# Variants of a nanobody against glucose PTS transporter subunit EIIB

Target, glucose PTS transporter subunit EIIB: MTSSVWTAPGSDVKGQSEPSGAHGSAGWSQAHSQRGHAMSKAEKIIAGLGGAGNIVEVEACITRLRTEVKDASLVNEGALKAAGAHGVLAAGTAVQVIVGPEADTLAEDIEDLL

Starting nanobody, numbered sequentially along the chain: DVQLVESGGGLVQAGGSLRLSCAASGFTLDNSYEYWGRQAPGKGREWVSGILGDDGSAAYASSVKGRFTISRDNAKNTLYLQMNNLKPEDTALYYCARVDLYDDDHDDKLYWGQGTQVTVSS

Predicted complex (target, then binder):
Amino acid sequence: MTSSVWTAPGSDVKGQSEPSGAHGSAGWSQAHSQRGHAMSKAEKIIAGLGGAGNIVEVEACITRLRTEVKDASLVNEGALKAAGAHGVLAAGTAVQVIVGPEADTLAEDIEDLL
Amino acid sequence: DVQLVESGGGLVQAGGSLRLSCAASGFTLDNSYEYWGRQAPGKGREWVSGILGDDGSAAYASSVKGRFTISRDNAKNTLYLQMNNLKPEDTALYYCARVDLYDDDHDDKLYWGQGTQVTVSS
């Protein structure tokens, strides 16, 4: 099961309405609007963990990401589930995100963005 | 040790339905993640659907969403996959897997069954 069994999970596609104005003055993140791309699952998970600056460590363990964060109050479980997490287990600053059998690949993608 | 036994596979016409079962025996943790995967001939393994044991949260691969439903009967310690509107591309060996989730820094344990064949004829 550790070989290259990967299929893009469709459950992480957001059903967001269409904000496409040329000016991002409506309180949207300007960096998000300037990049012009859909956020990856890795990027969404980083945001749900409170951003790259809040993440101390990420490690894959079979079907979950084991993370250590600086400030647990910045972790948004709803955002993590919307990002495609199957579940979130938090104990203080130790935050574990269940992502399914592609955890190794996802951890690598996250580490590349930190 | 946990043993997983799948059943319910078979030959079915396109558009038909099957219900797969995965009975678990042996020691089991309440905090677990269980999932169905599949492997078509000559292809790699593909995750199909998973369910978190605690709150019943379910997730699906885009290729099966709306057609397949994962569920669990805790009293029977059995995982199910209801497969509706089957297509020839759903032909595969279907297997269940269980991951016991430890809350200490213990490595998780992965258990698999041997699988049950689903063949969808056009």
């Amino acid at each position: 099961m550790t070989s290259s069994v990967w299929t893009a999970p469709g459950s992480d596609v957001k059903g967001q309405s269409e904000p496409s104005g040329a000016h991002g003055s409506a309180g949207w993140s300007q960096a998000h609007s300037q990049r012009g791309h859909a956020m990856s699952k890795a990027e969404k998970i980083i945001a749900g963990l409170g951003g790259a600056g809040n993440i101390v460590e990420v490690e894959a363990c079979i079907t979950r990401l084991r993370t250590e964060v600086k400030d647990a109050s910045l972790v948004n479980e709803g955002a993590l589930k919307a990002a495609g997490a199957h579940g979130v287990l938090a104990a203080g600053t130790a935050v574990q995100v269940i992502v399914g059998p592609e955890a190794d690949t996802l951890a690598e993608d996250i580490e590349d963005l930190l | 040790d946990v043993q997983l036994v799948e059943s319910g596979g078979g030959l079915v016409q396109a558009g038909g339905s099957l219900r797969l079962s995965c009975a678990a025996s042996g020691f089991t943790l309440d905090n677990s993640y269980e999932y169905w995967g599949r492997q078509a001939p000559g292809k790699g393994r593909e995750w199909v659907s998973g369910i978190l044991g605690d709150d019943g949260s379910a997730a699906y691969a885009s290729s099966v969403k709306g057609r397949f439903t994962i569920s669990r009967d805790n009293a029977k310690n059995t995982l199910y996959l209801q497969m509706n509107n089957l297509k020839p591309e759903d032909t595969a060996l279907y297997y269940c897997a269980r991951v016991d989730l430890y809350d200490d820094d213990h490595d998780d344990k992965l258990y698999w069954g041997q699988g049950t064949q689903v063949t969808v004829s056009s």

All structures and outcomes described here were predicted by computer, and none was measured in an experiment.

## D to F at position 103

Changing D to F at position 103, in the binder's CDR3 loop, left predicted affinity about the same. The aspartate had made no consistent contact with the target. The variant could not be placed with confidence, so it was unclear whether the new ring found a partner. The starting design remained the current lead.

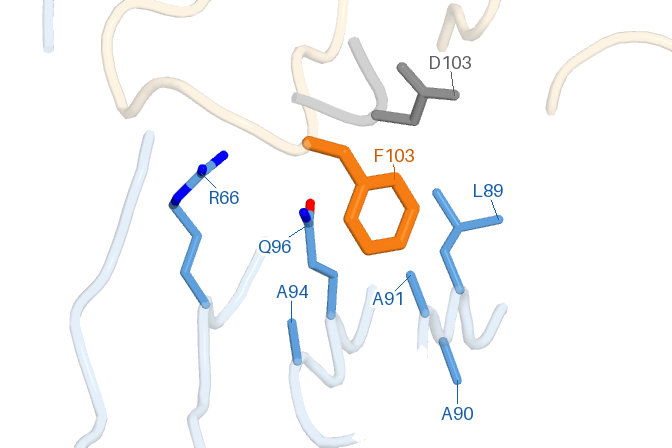
D (gray) to F (orange) at binder position 103, with target R66, L89, A90, A91, A94 and Q96 in blue. These views use one predicted model apiece and draw its polar contacts as dashes; a bond that most other predictions lack is treated as absent in the text.

## Y to L at position 33 and D to W at position 104

The variant combining Y to L at position 33 with D to W at position 104 underperformed the current lead in silico and was dropped. Binder Y33, in CDR1, had rested against target T63, H86 and I98 and hydrogen-bonded to that histidine, while D104 in CDR3 had only grazed target R66. No reliable pose emerged. Leucine has neither a ring nor a hydroxyl, making the loss of tyrosine a plausible cause, but the bulky tryptophan may also have contributed.

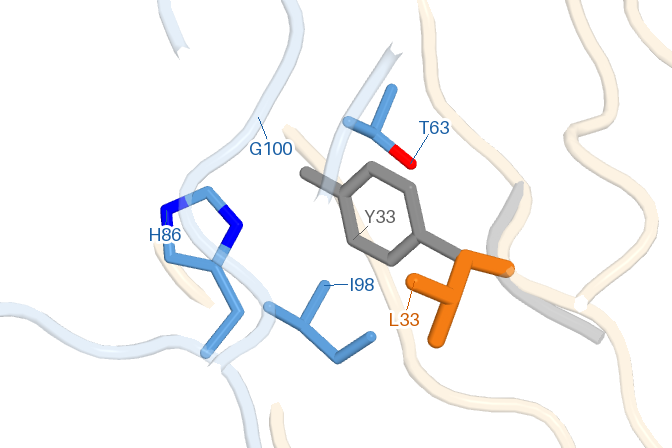
Y to L at binder position 33, overlaid on the earlier pose with target T63, H86, I98 and G100.

## D to G at position 108

Predicted affinity decreased with D to G at position 108, so the current lead stood. This CDR3 aspartate had touched target C61 and formed salt bridges with target R64 and R66, positively charged neighbours on one strand. Glycine has no side chain to pair with them and also makes a loop more flexible. Either effect could have mattered, as the variant's placement was uncertain.

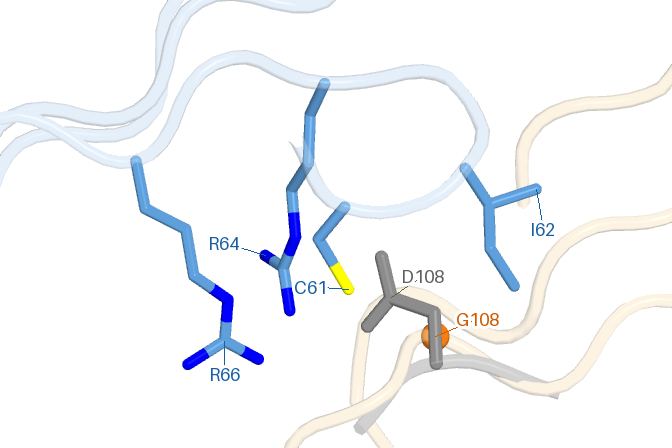
D to G at binder position 108, superimposed on the earlier pose with target C61, I62, R64 and R66.

## Y to W at position 102

Swapping Y to W at position 102 made little difference to predicted affinity, and the mutation was not kept. Both residues at this CDR3 site made a backbone hydrogen bond with target R64, suggesting that the type of ring mattered little. The binder shifted, and its D108 lost the salt bridge to target R66 at no evident net cost.

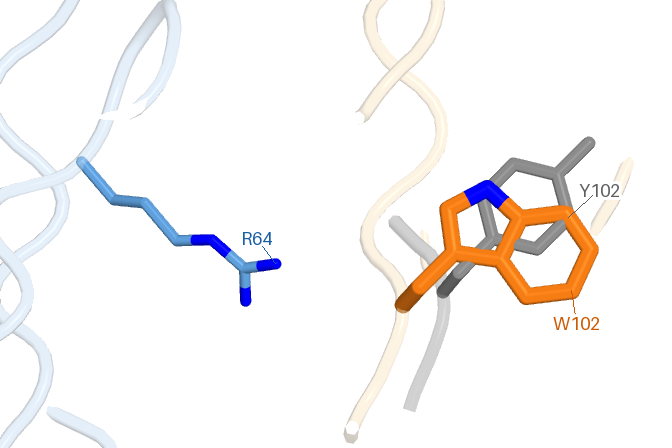
Y to W at binder position 102 beside target R64, with the old binder overlaid on the new pose.

## Y to Q at position 35 and L to K at position 101

With Y to Q at position 35 and L to K at position 101, the binder underperformed in silico, and neither mutation was retained. Y35 in CDR1 had brushed target T63 and P101, while L101 in CDR3 had packed against target R64 and I98. Lysine would bring a positive charge near an arginine and a hydrophobic side chain, probably a poor match. Without a dependable structure, and with both mutations made together, that remained an inference.

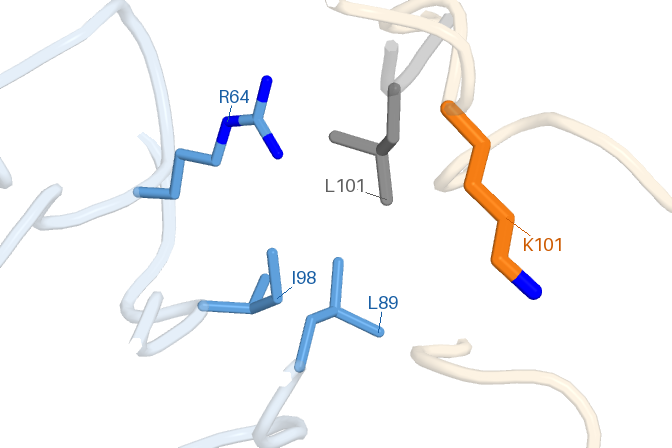
L to K at binder position 101, laid over the earlier pose with target R64, L89 and I98.

## H to W at position 106

The variant carrying H to W at position 106 roughly matched the current lead in silico and did not replace it. The CDR3 histidine had made a backbone hydrogen bond with target R66. In a shifted pose, tryptophan lay against that arginine instead. A flat ring can pack well along arginine, so one kind of contact may have compensated for the other.

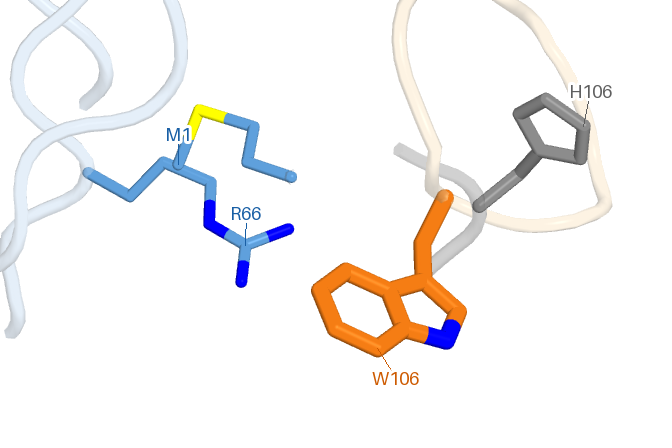
H to W at binder position 106 with target M1 and R66, the old binder superimposed on the new pose.

## D to A at position 108

Mutating D to A at position 108 decreased predicted affinity, so aspartate stayed. The model gave no trustworthy pose, but a methyl group cannot reproduce the salt bridges to target R64 and R66. Alanine adds much less flexibility than glycine, so the shared result pointed toward the missing carboxylate as the cause.

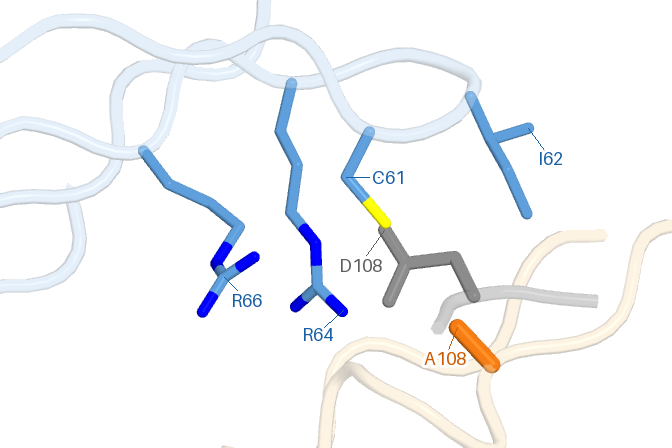
D to A at binder position 108, with target C61, I62, R64 and R66.

## L to D at position 110

The variant with L to D at position 110 underperformed in silico and was set aside. This CDR3 leucine had made a hydrophobic contact with I62 in a target loop. The new complex was poorly defined, but aspartate would be an unlikely partner for isoleucine, since taking water away from a charge is costly when nothing polar replaces it.

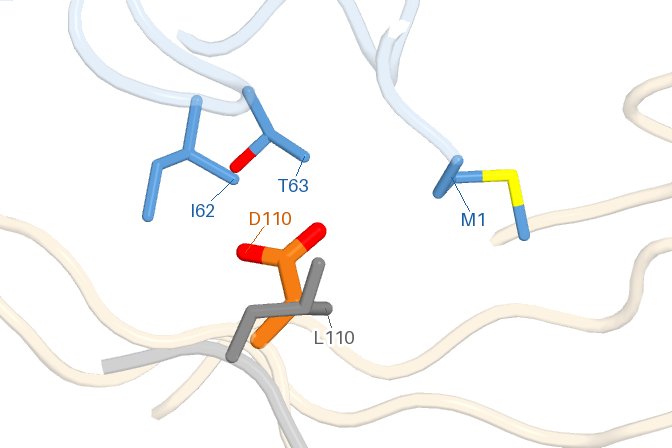
L to D at binder position 110, overlaid on the earlier pose with target M1, I62 and T63.

## Y to S at position 33 and D to W at position 105

Pairing Y to S at position 33 with D to W at position 105 decreased predicted affinity, leaving the current lead in place. D105 in CDR3 had only skimmed target R66, and the variant had no well-defined pose. Serine kept a hydroxyl but was probably too short to cover target T63, H86 and I98 as tyrosine had. Its effect could not be separated from the tryptophan's.

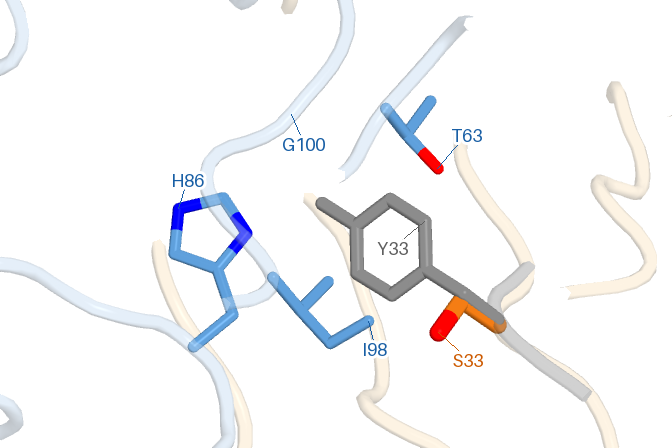
Y to S at binder position 33, placed on the earlier pose with target T63, H86, I98 and G100.

## Y to F at position 33 and Y to H at position 35

A CDR1 variant, Y to F at position 33 plus Y to H at position 35, underperformed in silico and was not carried forward. Phenylalanine preserved the ring but lacked the hydroxyl that presumably bonded to target H86. Histidine replaced a residue in marginal contact with target T63 and P101. The variant's placement was unreliable, and either mutation could have been responsible.

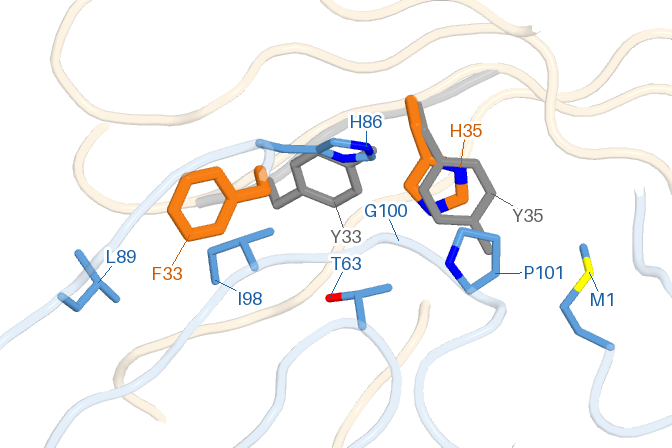
Y to F at binder position 33 and Y to H at position 35, overlaid on the earlier pose with target residues including T63, H86, I98 and P101.

## L to F at position 101

Predicted affinity increased with L to F at position 101, and this variant became the current lead. Phenylalanine kept leucine's contacts with target R64 and I98 and also reached target L89. The pose adjusted, bringing binder V99 against target I62. The larger nonpolar side chain seemed to cover the target's hydrophobic strand surface more fully, a reading consistent with the earlier lysine variant.

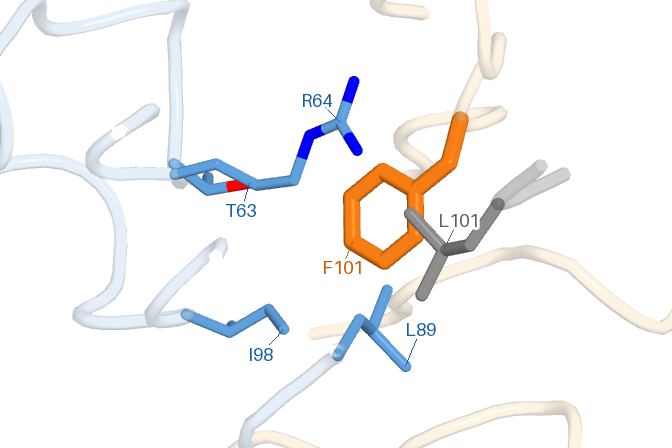
L to F at binder position 101, with target T63, R64, L89 and I98.

## Y to E at position 33 and Y to N at position 35

Introducing Y to E at position 33 and Y to N at position 35 decreased predicted affinity sharply, and both were discarded. In the current lead, binder Y33 still engaged target T63, H86 and I98, and binder Y35 leaned on target P101. No credible pose was found for the variant. Smaller polar side chains probably could not replace this aromatic packing, though each mutation's share was unknown.

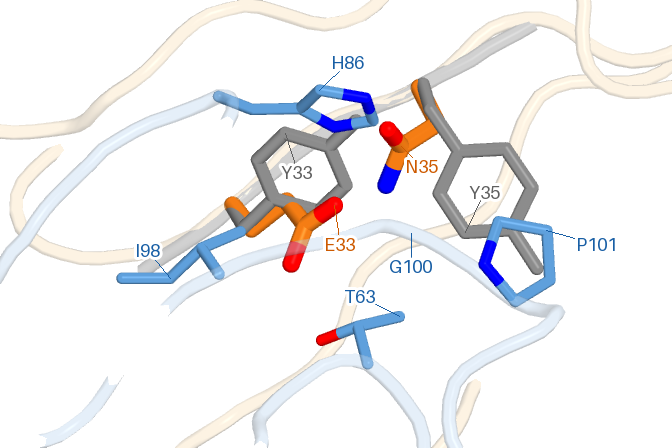
Y to E at binder position 33 and Y to N at position 35, laid over the earlier pose with target T63, H86, I98, G100 and P101.

## N to M at position 31 and Y to W at position 35

Predicted affinity held about steady after N to M at position 31 and Y to W at position 35, so the current lead was unchanged. In a shifted pose, the CDR1 methionine settled against target L89, which asparagine had scarcely reached. Tryptophan kept the contact with target P101 and added target W6 and T63. The contacts did not explain why this extra packing brought no gain.

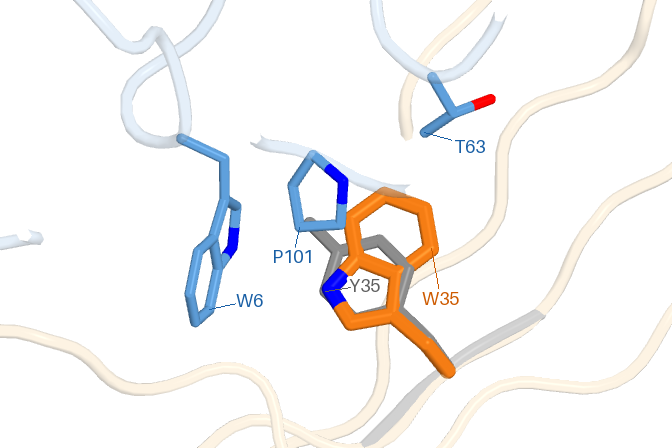
Y to W at binder position 35 with target W6, T63 and P101, the old binder overlaid on the new pose.

## D to F at position 103, alongside F101

Applied to the current lead, D to F at position 103 increased predicted affinity greatly and was adopted. Where aspartate had lacked a stable partner, phenylalanine lay across target L89, A90, A91, A94 and Q96 and made backbone hydrogen bonds with target R64 and Q96. The small alanines plausibly left room for a flat ring. As the pose moved, binder D105 gained a backbone hydrogen bond with target R64, and binder H106 packed against target R66.

The same mutation had made no appreciable difference in the starting design. Only position 101 distinguished the two backgrounds, so binder F101 may have positioned the loop for the second ring to reach this patch.

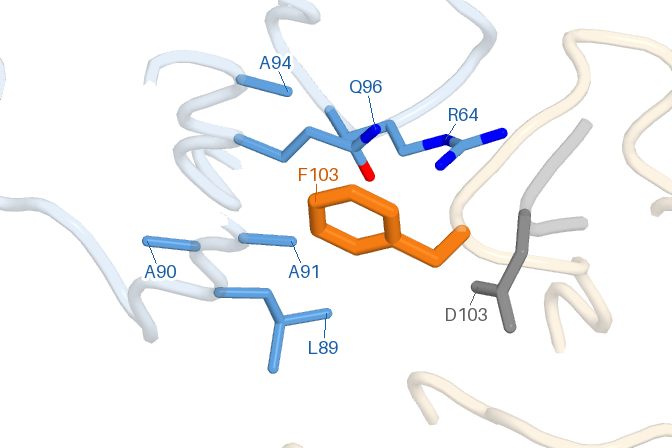
D to F at binder position 103, with target R64, L89, A90, A91, A94 and Q96.

## Y to D at position 102

The variant with Y to D at position 102 performed much like the current lead in silico and was not kept. The backbone hydrogen bond with target R64 survived, as it had with tryptophan, again suggesting a tolerant position.

Contacts were traded elsewhere as the pose shifted. Binder D54 met target L89, and binder H106 hydrogen-bonded to target R64, while binder V99 left target I62. Binder F103 lost contact with target A90 and exchanged its backbone bond to target R64 for packing.

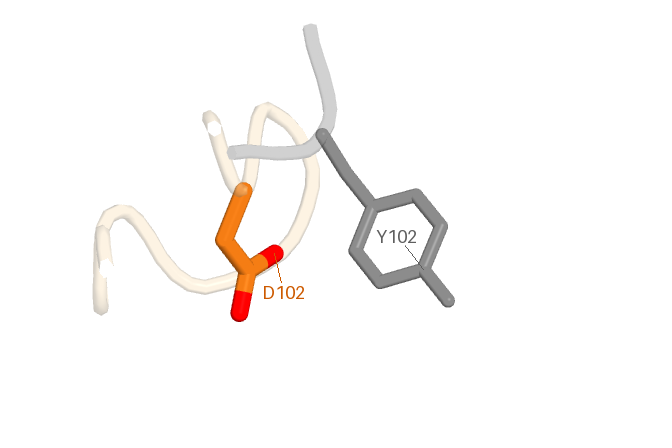
Y to D at binder position 102, with no target residue near enough to be drawn.

## D to P at position 54 and A to T at position 58

Together, D to P at position 54 and A to T at position 58 gave a variant that outperformed the current lead in silico and took its place. Neither original CDR2 residue had held a lasting contact with the target. Proline now rested on target L89, while threonine just brushed target H86. Proline may have helped by offering leucine a nonpolar surface and stiffening the loop, but neither mutation was tested alone.

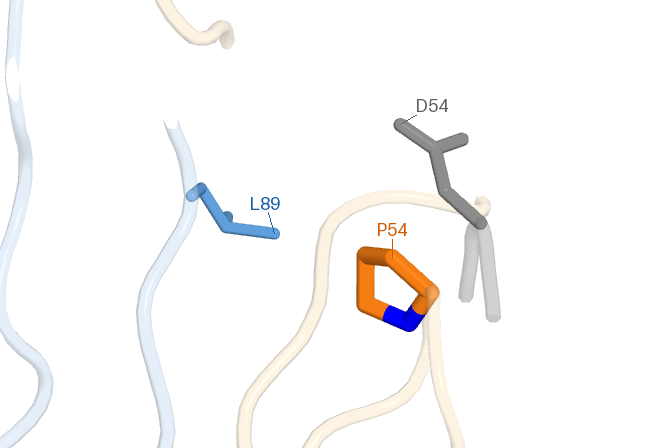
D to P at binder position 54, with target L89.

## F to Y at position 103

Changing F to Y at position 103 decreased predicted affinity, so phenylalanine was retained. Tyrosine kept no consistent hold on the patch spanning target L89, A90, A91, A94 and Q96. Binder D105 lost its backbone bonds with target R64 and R66, and binder R45 left target W6, although binder F101 regained contact with target I98. Since aspartate had also failed to engage here, this largely nonpolar site may have had no place for a polar group, even one hydroxyl.

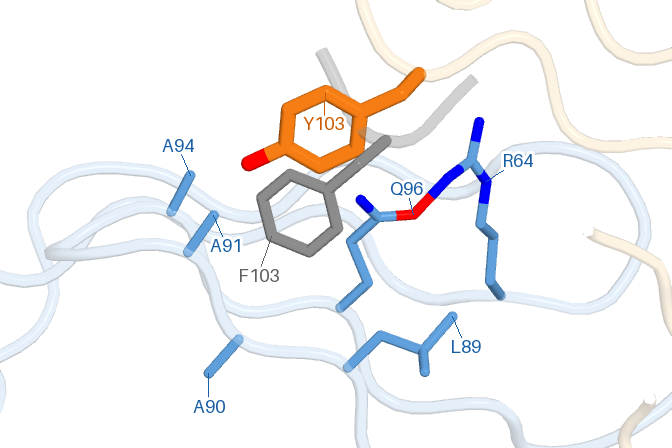
F to Y at binder position 103, with target R64, L89, A90, A91, A94 and Q96.

## D to F at position 108

The variant with D to F at position 108 underperformed the current lead in silico by a wide margin and was rejected. Phenylalanine preserved the packing against target C61 and I62 but could not form the salt bridge with target R64. Binder D105 also lost its backbone bond with target R66. Taken with the glycine and alanine variants, this suggested that the position needed its negative charge, and that packing was no substitute.

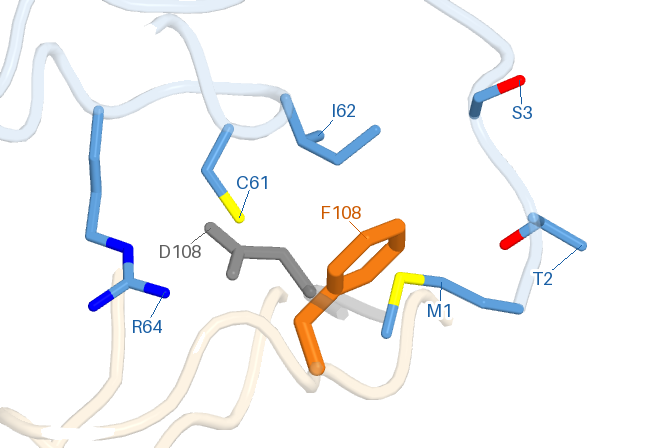
D to F at binder position 108, with target M1, T2, S3, C61, I62 and R64.

## The final design and what the target wants

The best design overall carried L to F at position 101, D to F at position 103, D to P at position 54 and A to T at position 58. It far outperformed the start in silico, and its interface was modelled with confidence.

Final nanobody: DVQLVESGGGLVQAGGSLRLSCAASGFTLDNSYEYWGRQAPGKGREWVSGILGPDGSTAYASSVKGRFTISRDNAKNTLYLQMNNLKPEDTALYYCARVDFYFDDHDDKLYWGQGTQVTVSS

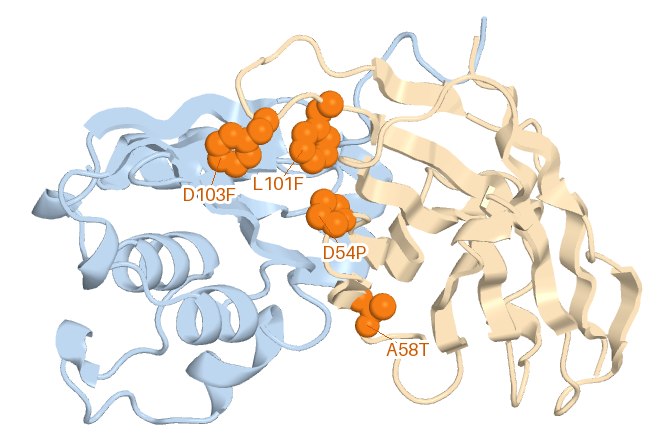
The whole final complex, with the target in pale blue, the binder in pale orange and side chains that differ from the start as orange spheres.

The predictions favored nonpolar coverage around target L89. Phenylalanines at binder positions 101 and 103 supplied it, the latter helping only once the former was present. Binder L52 and P54 joined the same patch, with the proline favored as part of a pair with T58. Nearby, the models favored aspartate at binder position 108 opposite target R64, and hydrophobic leucine at 110 against target I62. Backbone hydrogen bonds further tied CDR3 to target R64, R66 and Q96.

Around target H86, the favored arrangement kept binder Y33 for both packing and hydrogen bonding, supported by binder W47 and A59, with binder Y35 on target P101. Every variant lacking Y33 underperformed in silico, though each carried a second mutation.

Binder positions 102 and 106 tolerated the substitutions tried. The predictions argued against removing the charge at 108, putting a polar group on the ring at 103 or placing an acid at 110. Less directly, they also disfavored a positive charge at 101 and smaller polar residues in place of the CDR1 tyrosines.